The target was a bacterial toxin of the BrnT family, possibly a single domain of it. The binder, a nanobody, was modelled against an acidic helix and its neighbouring loops. Every reported effect rests on how a predicted interface was rated, so structures and outcomes alike were computed, not measured.

Target: MTPLQLRFVDNAFKHGVTEDEIWEVFLNRNLSCVIVLYRKSGAEKIYNALGASEAGRYLVIGFVKETERTYRVIHANDMKDFERKRFKKLRHKK

Starting nanobody: DVQLVESGGGLVQPGGSLRLSCAASESIVGKYNMAWYRQGPGEQRELVAVIFTRGGTYYADSVKGRFTISRDNAKNMVYLLMSNLRPEDTAVYYCNRIQKEPWGQGTQVTVSS

Modelled complex:
């Protein structure tokens, strides 16, 4: 489900990924993002969205679901090699 | 600091068409992803359409095939062409660069017989 709202922690942008690029990952209809569970901490689940900006920049967006419609983004980075491999595998399983 | 002014709303019969306009106070339309949102009575504001800086688009499933977002970067304008309107499209429509304060006043679209 596409989130209605994104909230950002202070450090979410420290690696040069823009807010617009983060939205593009969630909204991209040509290369749908893949959402995976990254970590559990008690009742809180941290997810990663693996996807691409409109310009084709491959990104990993770490977030927590505050509600079904609101995600709090905690980090955003370019994909590393192992994340690109995982993304390719997960897209084929879908 | 950027103001967005929506216009073009009105009362229309089901099956009708309207074109909404959004004027920005600064040259931002070509620099950022631009979006239309809507809010029906007692509902949360929902994303309707986005036009990306490189020209791609996104549409909510409820409007896909009926609505077209476009922009004119030179005039700093964003448009929403709405066709085959339905009563459930009744809402206040807002232009925004995706969840950025402040929101404009919006423009009312009412689809009723």
């Amino acid at each position: 489900m596409t989130p209605l709202q994104l909230r950002f922690v202070d450090n979410a942008f420290k690696h040069g990924v823009t807010e617009d690029e983060i939205w593009e990952v969630f909204l991209n209809r040509n290369l749908s993002c893949v959402i995976v569970l990254y970590r559990k901490s008690g009742a809180e689940k941290i997810y990663n969205a693996l996807g691409a900006s409109e310009a084709g920049r491959y990104l990993v967006i770490g977030f927590v679901k505050e509600t079904e419609r609101t995600y709090r983004v905690i980090h955003a980075n370019d994909m590393k090699d192992f994340e690109r491999k995982r993304f390719k595998k997960l897209r084929h399983k879908k | 600091d950027v103001q967005l002014v929506e216009s073009g709303g009105g009362l229309v019969q089901p099956g009708g068409s309207l074109r909404l306009s959004c004027a920005a106070s600064e040259s931002i339309v070509g620099k950022y992803n631009m979006a239309w949102y809507r809010q029906g009575p007692g509902e949360q504001r929902e994303l309707v359409a986005v036009i990306f800086t490189r020209g791609g688009t996104y549409y909510a499933d409820s409007v896909k095939g009926r609505f077209t977002i476009s922009r004119d970067n030179a005039k700093n304008m964003v448009y929403l062409l709405m066709s085959n309107l339905r009563p459930e499209d009744t809402a206040v429509y807002y232009c925004n660069r995706i969840q950025k304060e402040p929101w404009g006043q919006g423009t009312q679209v009412t689809v009723s017989s």

Numbering ran sequentially along each chain, not by an antibody scheme. The target's helix presented Glu19, Asp20 and Glu24 beside hydrophobic Trp23 and Leu27, while its loops supplied Arg29, Glu54 and Ala55. Each design changed the incumbent, the best nanobody so far.

The first design combined Gly55Ala and Tyr58Val in CDR2. Gly55 had grazed target Glu54, and Tyr58 had rested against target Leu27 and Arg29. Set against the incumbent, its predicted binding was inferior. Ala55 made no steady contact and Val58 reached only Arg29, suggesting that valine was too short to cover Leu27.

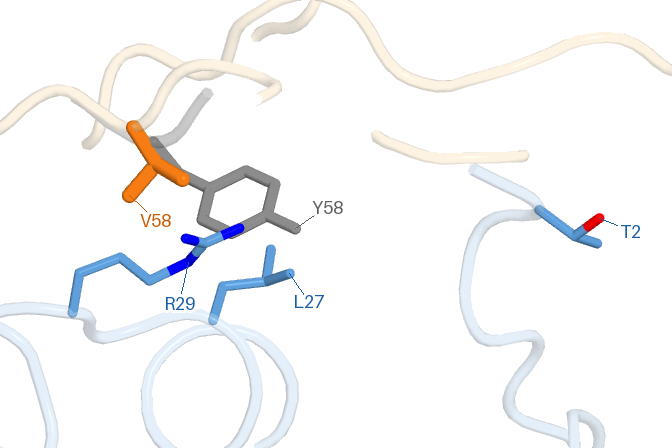
Tyr58Val near target Thr2, Leu27 and Arg29, with the old side chain gray, the new one orange and target residues blue. These views use one predicted model apiece and draw its polar contacts as dashes; the text counts only contacts that most of the models share.

Arg54Asp came with Tyr59Thr. Arg54 had lain against target Glu54 and Ala55, with a backbone hydrogen bond to the former, while Tyr59 had a backbone bond to target Arg29. Predicted affinity was far lower than the incumbent's. No reliable placement emerged; aspartate beside Glu54 may have been repelled, though neither change was isolated.

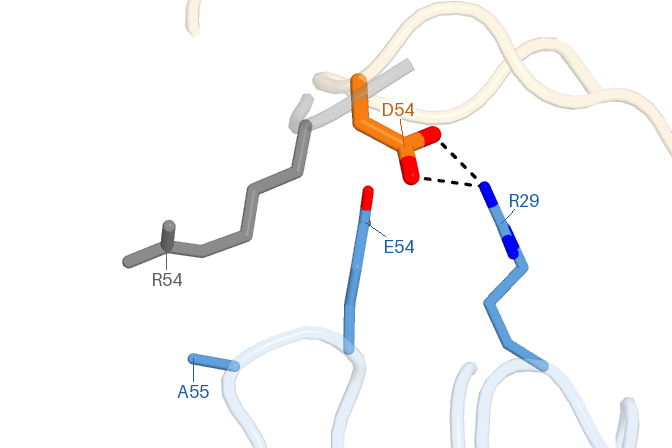
Arg54Asp with target Arg29, Glu54 and Ala55.

Tyr32Gly and Asn33Arg altered CDR1. Tyr32 had brushed target Asp20, and Asn33 had packed and hydrogen-bonded with target Asp20 and Glu24. In the model, this design engaged the target about as strongly as the incumbent. Arg33 formed salt bridges with target Glu19 and Asp20 and met Trp23, perhaps just offsetting its lost hold on Glu24.

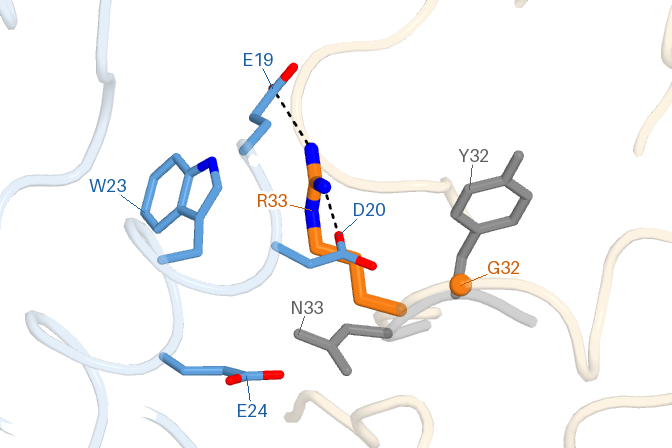
Asn33Arg and Tyr32Gly with target Glu19, Asp20, Trp23 and Glu24.

Val50Ile and Tyr58Leu both faced target Leu27, which Val50 had skimmed and Tyr58 had covered along with Arg29. With them, the nanobody likely ranked far below the incumbent. Ile50 reached Leu27, but binder residues 47, 52 and 58 all lost it. Leucine was plausibly a poor substitute for a broad ring.

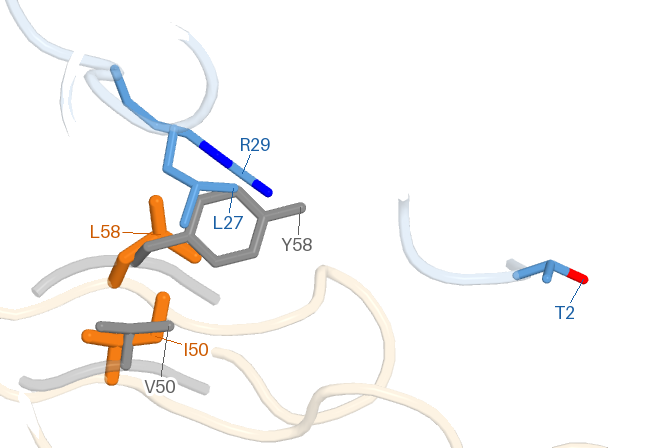
Tyr58Leu and Val50Ile with target Thr2, Leu27 and Arg29.

Asn33Leu and Tyr58Trp replaced the amide facing target Asp20 and Glu24 and the ring over target Leu27 and Arg29. The computed effect on binding was favorable, and this design became the incumbent. Leu33 kept the packing and the backbone bond to Asp20, though not the bond to Glu24. Trp58 extended to target Thr2, and binder Val50 settled against Leu27. Broader nonpolar contact probably helped, but the credit could not be divided.

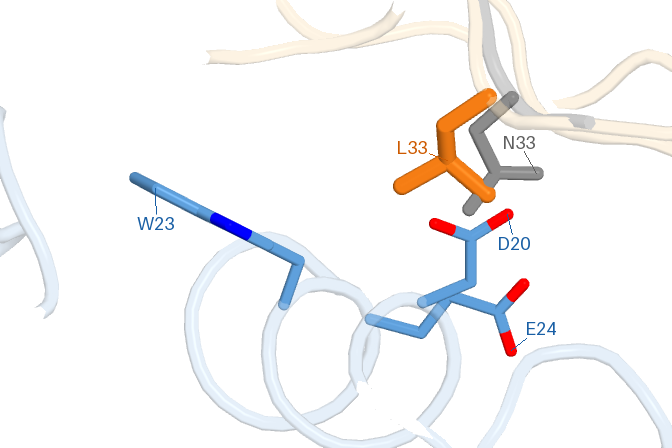
Asn33Leu with target Asp20, Trp23 and Glu24.

Tyr32Glu and Tyr59Phe changed a ring at the edge of target Asp20 and a residue whose backbone bonded to target Arg29. Predicted binding was essentially indistinguishable from the incumbent's. Glu32 sat near the like-charged Asp20 without apparent cost, and Phe59 kept the backbone bond, which needed no hydroxyl.

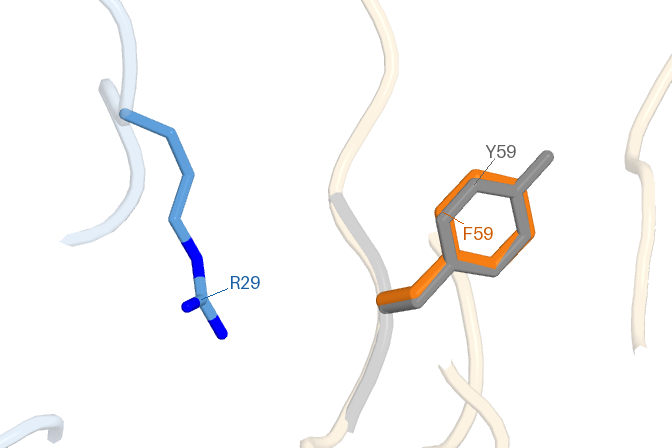
Tyr59Phe with target Arg29.

Leu33Phe was paired with Tyr59Phe. Leu33 had nestled against target Asp20 and Glu24, and Tyr59 had bonded to target Arg29. Expected affinity fell far below the incumbent's. Phe33 added contact with target Trp23, but binder Gly55 lost its backbone bond to target Glu54. Since Phe59 had just been tolerated, the rigid ring at 33 was the likelier cause.

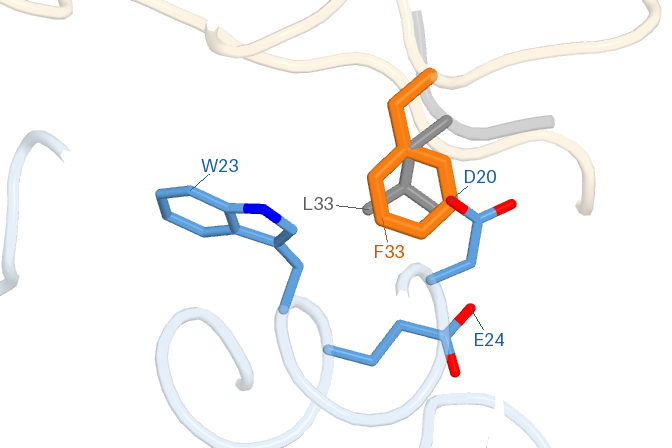
Leu33Phe with target Asp20, Trp23 and Glu24.

Trp58Asp, made alone, removed the ring spanning target Thr2, Leu27 and Arg29. The modelled nanobody engaged the target far less strongly than the incumbent. Asp58 formed a salt bridge with Arg29 but left Thr2 and Leu27, and binder Val50 also lost Leu27. An ion pair apparently could not replace that hydrophobic cover.

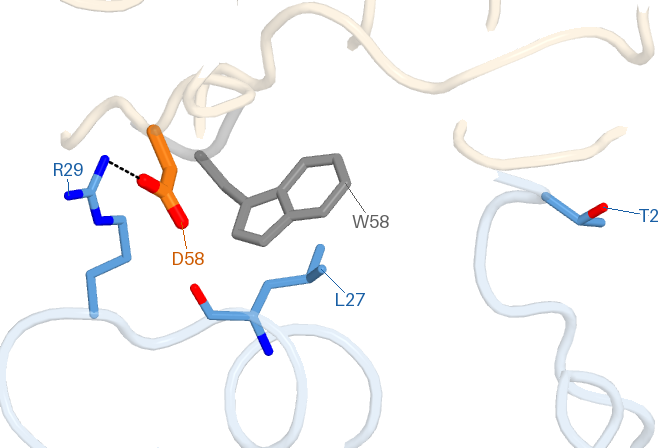
Trp58Asp with target Thr2, Leu27 and Arg29.

Gly55Phe accompanied Ile98Tyr in CDR3. Gly55 had a backbone bond to target Glu54, and Ile98 had leaned on target Trp23. This design likely ranked far below the incumbent. Tyr98 reached target Glu19 as well as Trp23, but binder residues 54 and 55 lost their bonds to Glu54, and the framework met target Arg69. Either ring may have tilted the nanobody.

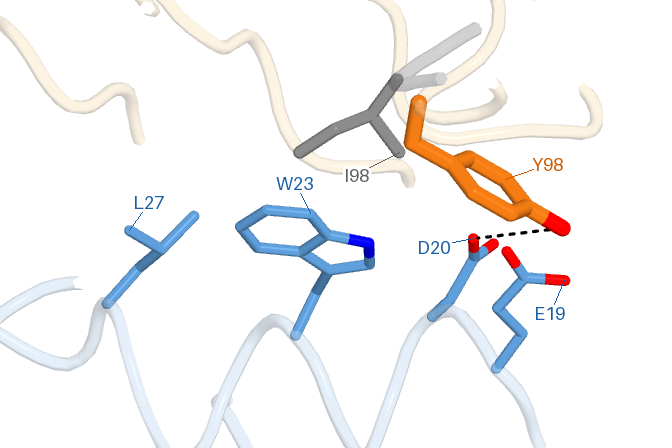
Ile98Tyr with target Glu19, Asp20, Trp23 and Leu27.

Leu33Arg and Phe52Glu put charges where Leu33 had met target Asp20 and Glu24, and Phe52 target Leu27 and Glu54. The predicted effect was strongly unfavorable, and the model found no convincing arrangement. Glu52 would have exchanged hydrophobic contact for a negative charge beside Glu54, although Arg33 might have shared the blame.

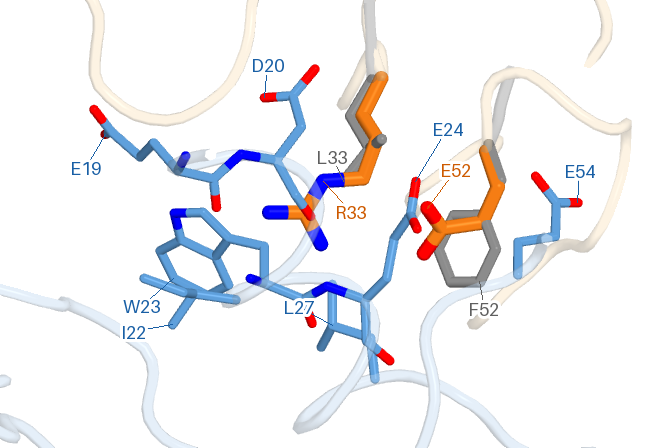
Leu33Arg and Phe52Glu, laid onto the earlier pose, with target Asp20, Glu24, Leu27 and Glu54.

Gly55Leu came with Gln99Arg. Gly55 had bonded to target Glu54, while Gln99 had touched target Gln5 and Trp23 and hydrogen-bonded to the Leu6 backbone. Against the incumbent, computed binding was inferior. Leu55 kept its bond, whereas Arg99 left Gln5 and Leu6 for the backbone of target Leu4, hinting that glutamine fitted that strand better.

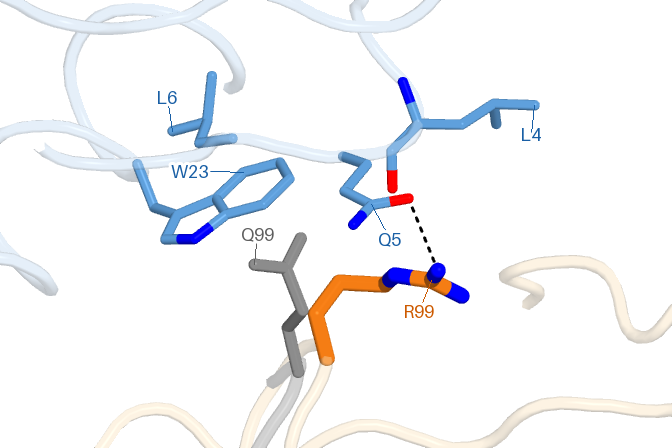
Gln99Arg with target Leu4, Gln5, Leu6 and Trp23.

Leu33Arg and Gln99Tyr changed the residues facing target Asp20 and Glu24 and target Gln5, Leu6 and Trp23, respectively. Predicted affinity was far lower than the incumbent's. Arg33 again paired with Glu19 and Asp20, but Tyr99 kept only Gln5, and CDR2 loosened from target Leu27 and Glu54. The salt bridges seemingly could not cover those losses.

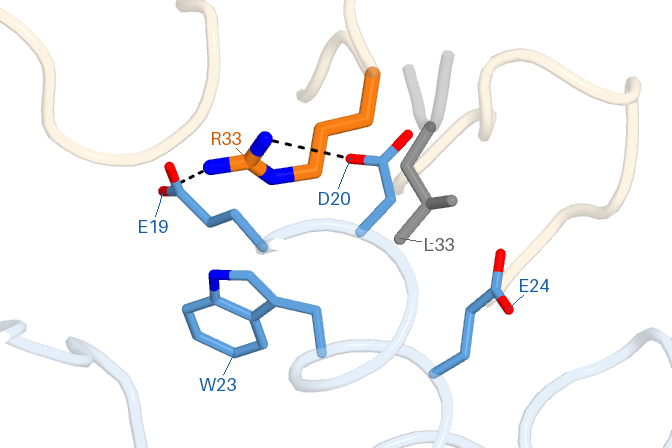
Leu33Arg with target Glu19, Asp20, Trp23 and Glu24.

Gly56Ile alone added a side chain where only a backbone bond to target Glu54 had been. This design was predicted to engage the target more strongly, and became the incumbent. Ile56 kept the bond and packed against target Asn30 and Glu54, while binder Thr53 also bonded to Glu54. Filling this space apparently outweighed the contacts with target Arg29 that binder Trp58 and Tyr59 gave up.

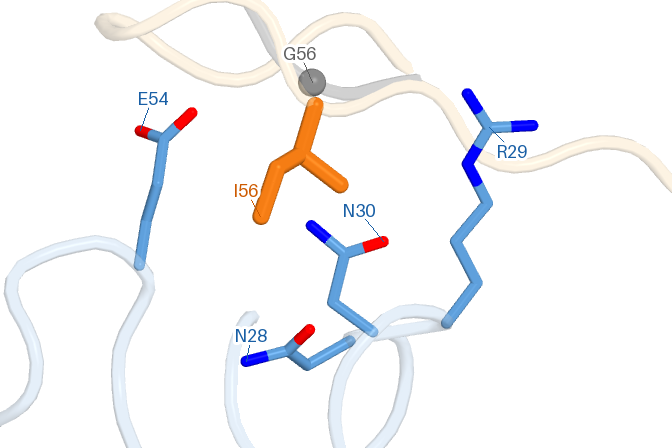
Gly56Ile with target Asn28, Arg29, Asn30 and Glu54.

Phe52Arg was combined with Gln99Val. Phe52 had sat among target Glu24, Leu27, Asn28 and Glu54, and Gln99 against target Gln5, Leu6 and Trp23. The design likely ranked far below the incumbent, and could not be placed with confidence. Despite the nearby acids, arginine probably replaced the ring poorly, and valine had no side-chain hydrogen bond to offer Leu6.

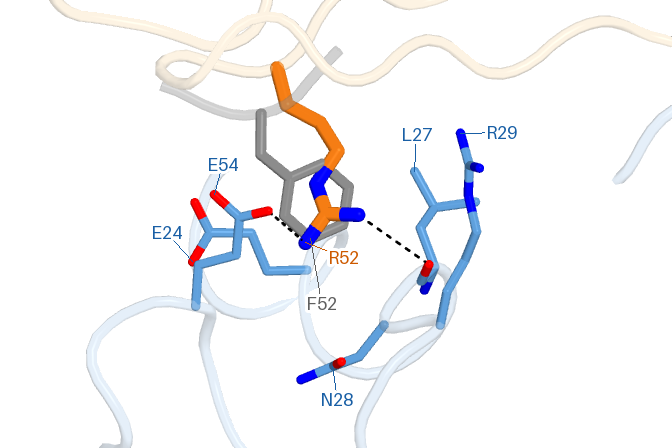
Phe52Arg with target Glu24, Leu27, Asn28 and Glu54.

Gly55Ile came with Glu101Arg. Gly55 had its backbone bond to target Glu54, and Glu101 had no lasting contact. The computed effect was favorable, making this the incumbent. Ile55 kept the bond and Arg101 stayed clear of the target, so their own contacts did not explain the gain. Binder Arg97, however, formed a salt bridge with target Asp20, perhaps freed by the loss of the nearby acid.

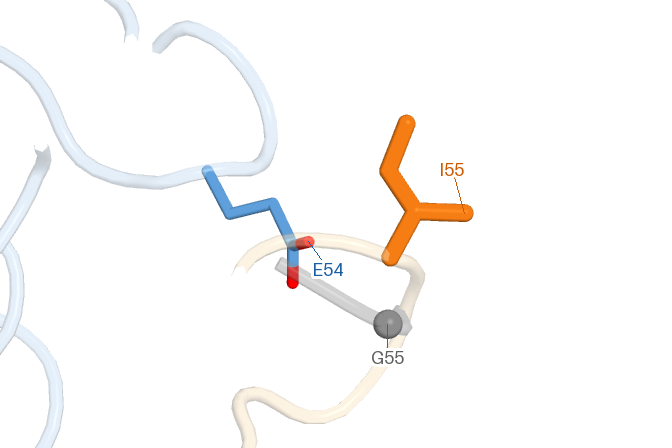
Gly55Ile with target Glu54.

Phe52Tyr and Arg97Tyr altered the ring among target Glu24, Leu27, Asn28 and Glu54, and the partner of target Asp20. Predicted binding was far inferior to the incumbent's, with no trustworthy pose. The added hydroxyl at 52 may have been crowded, and Tyr97 could not form the salt bridge; either could have been responsible.

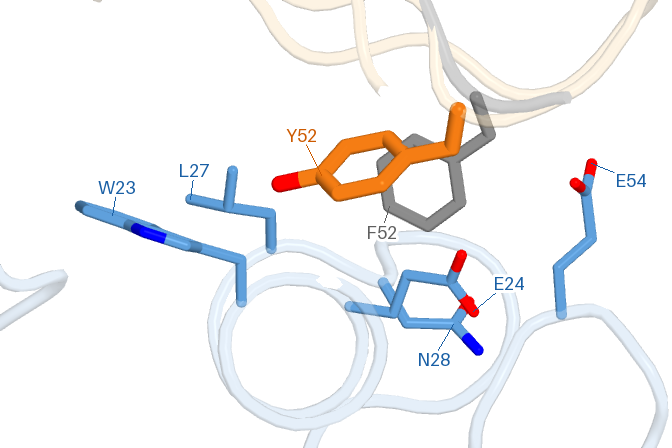
Phe52Tyr, laid onto the earlier pose, with target Glu24, Leu27, Asn28 and Glu54.

The best design therefore carried Asn33Leu, Gly55Ile, Gly56Ile, Tyr58Trp and Glu101Arg. It was predicted to bind far better than the starting nanobody, through a confidently modelled interface.

Final nanobody: DVQLVESGGGLVQPGGSLRLSCAASESIVGKYLMAWYRQGPGEQRELVAVIFTRIITWYADSVKGRFTISRDNAKNMVYLLMSNLRPEDTAVYYCNRIQKRPWGQGTQVTVSS

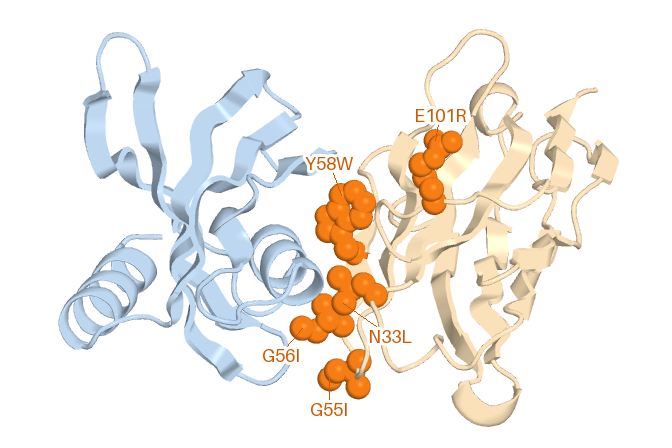
The final complex, target pale blue and binder pale orange, with side chains that differ from the start as orange spheres.

Overall, the predictions favored hydrophobic cover for target Leu27 from binder Val50, Phe52 and a large aromatic at 58, preferably tryptophan. They favored isoleucine at 56 against target Asn30 and Glu54, with CDR2 backbone bonds to Glu54 intact. Along the target's helix, the preferred binder offered Leu33 to Asp20 and Glu24, Ile98 to Trp23, and positive Arg97 and Lys100 to Asp20 and Glu19, while its Gln99 bonded to the target's Leu6 backbone. The changes to avoid were smaller side chains at 58 and, less certainly because they came in pairs, a ring at 33, an acid at 54, and replacements for Phe52 or Gln99. Above all, the predictions argued against buying a salt bridge at the cost of hydrophobic packing.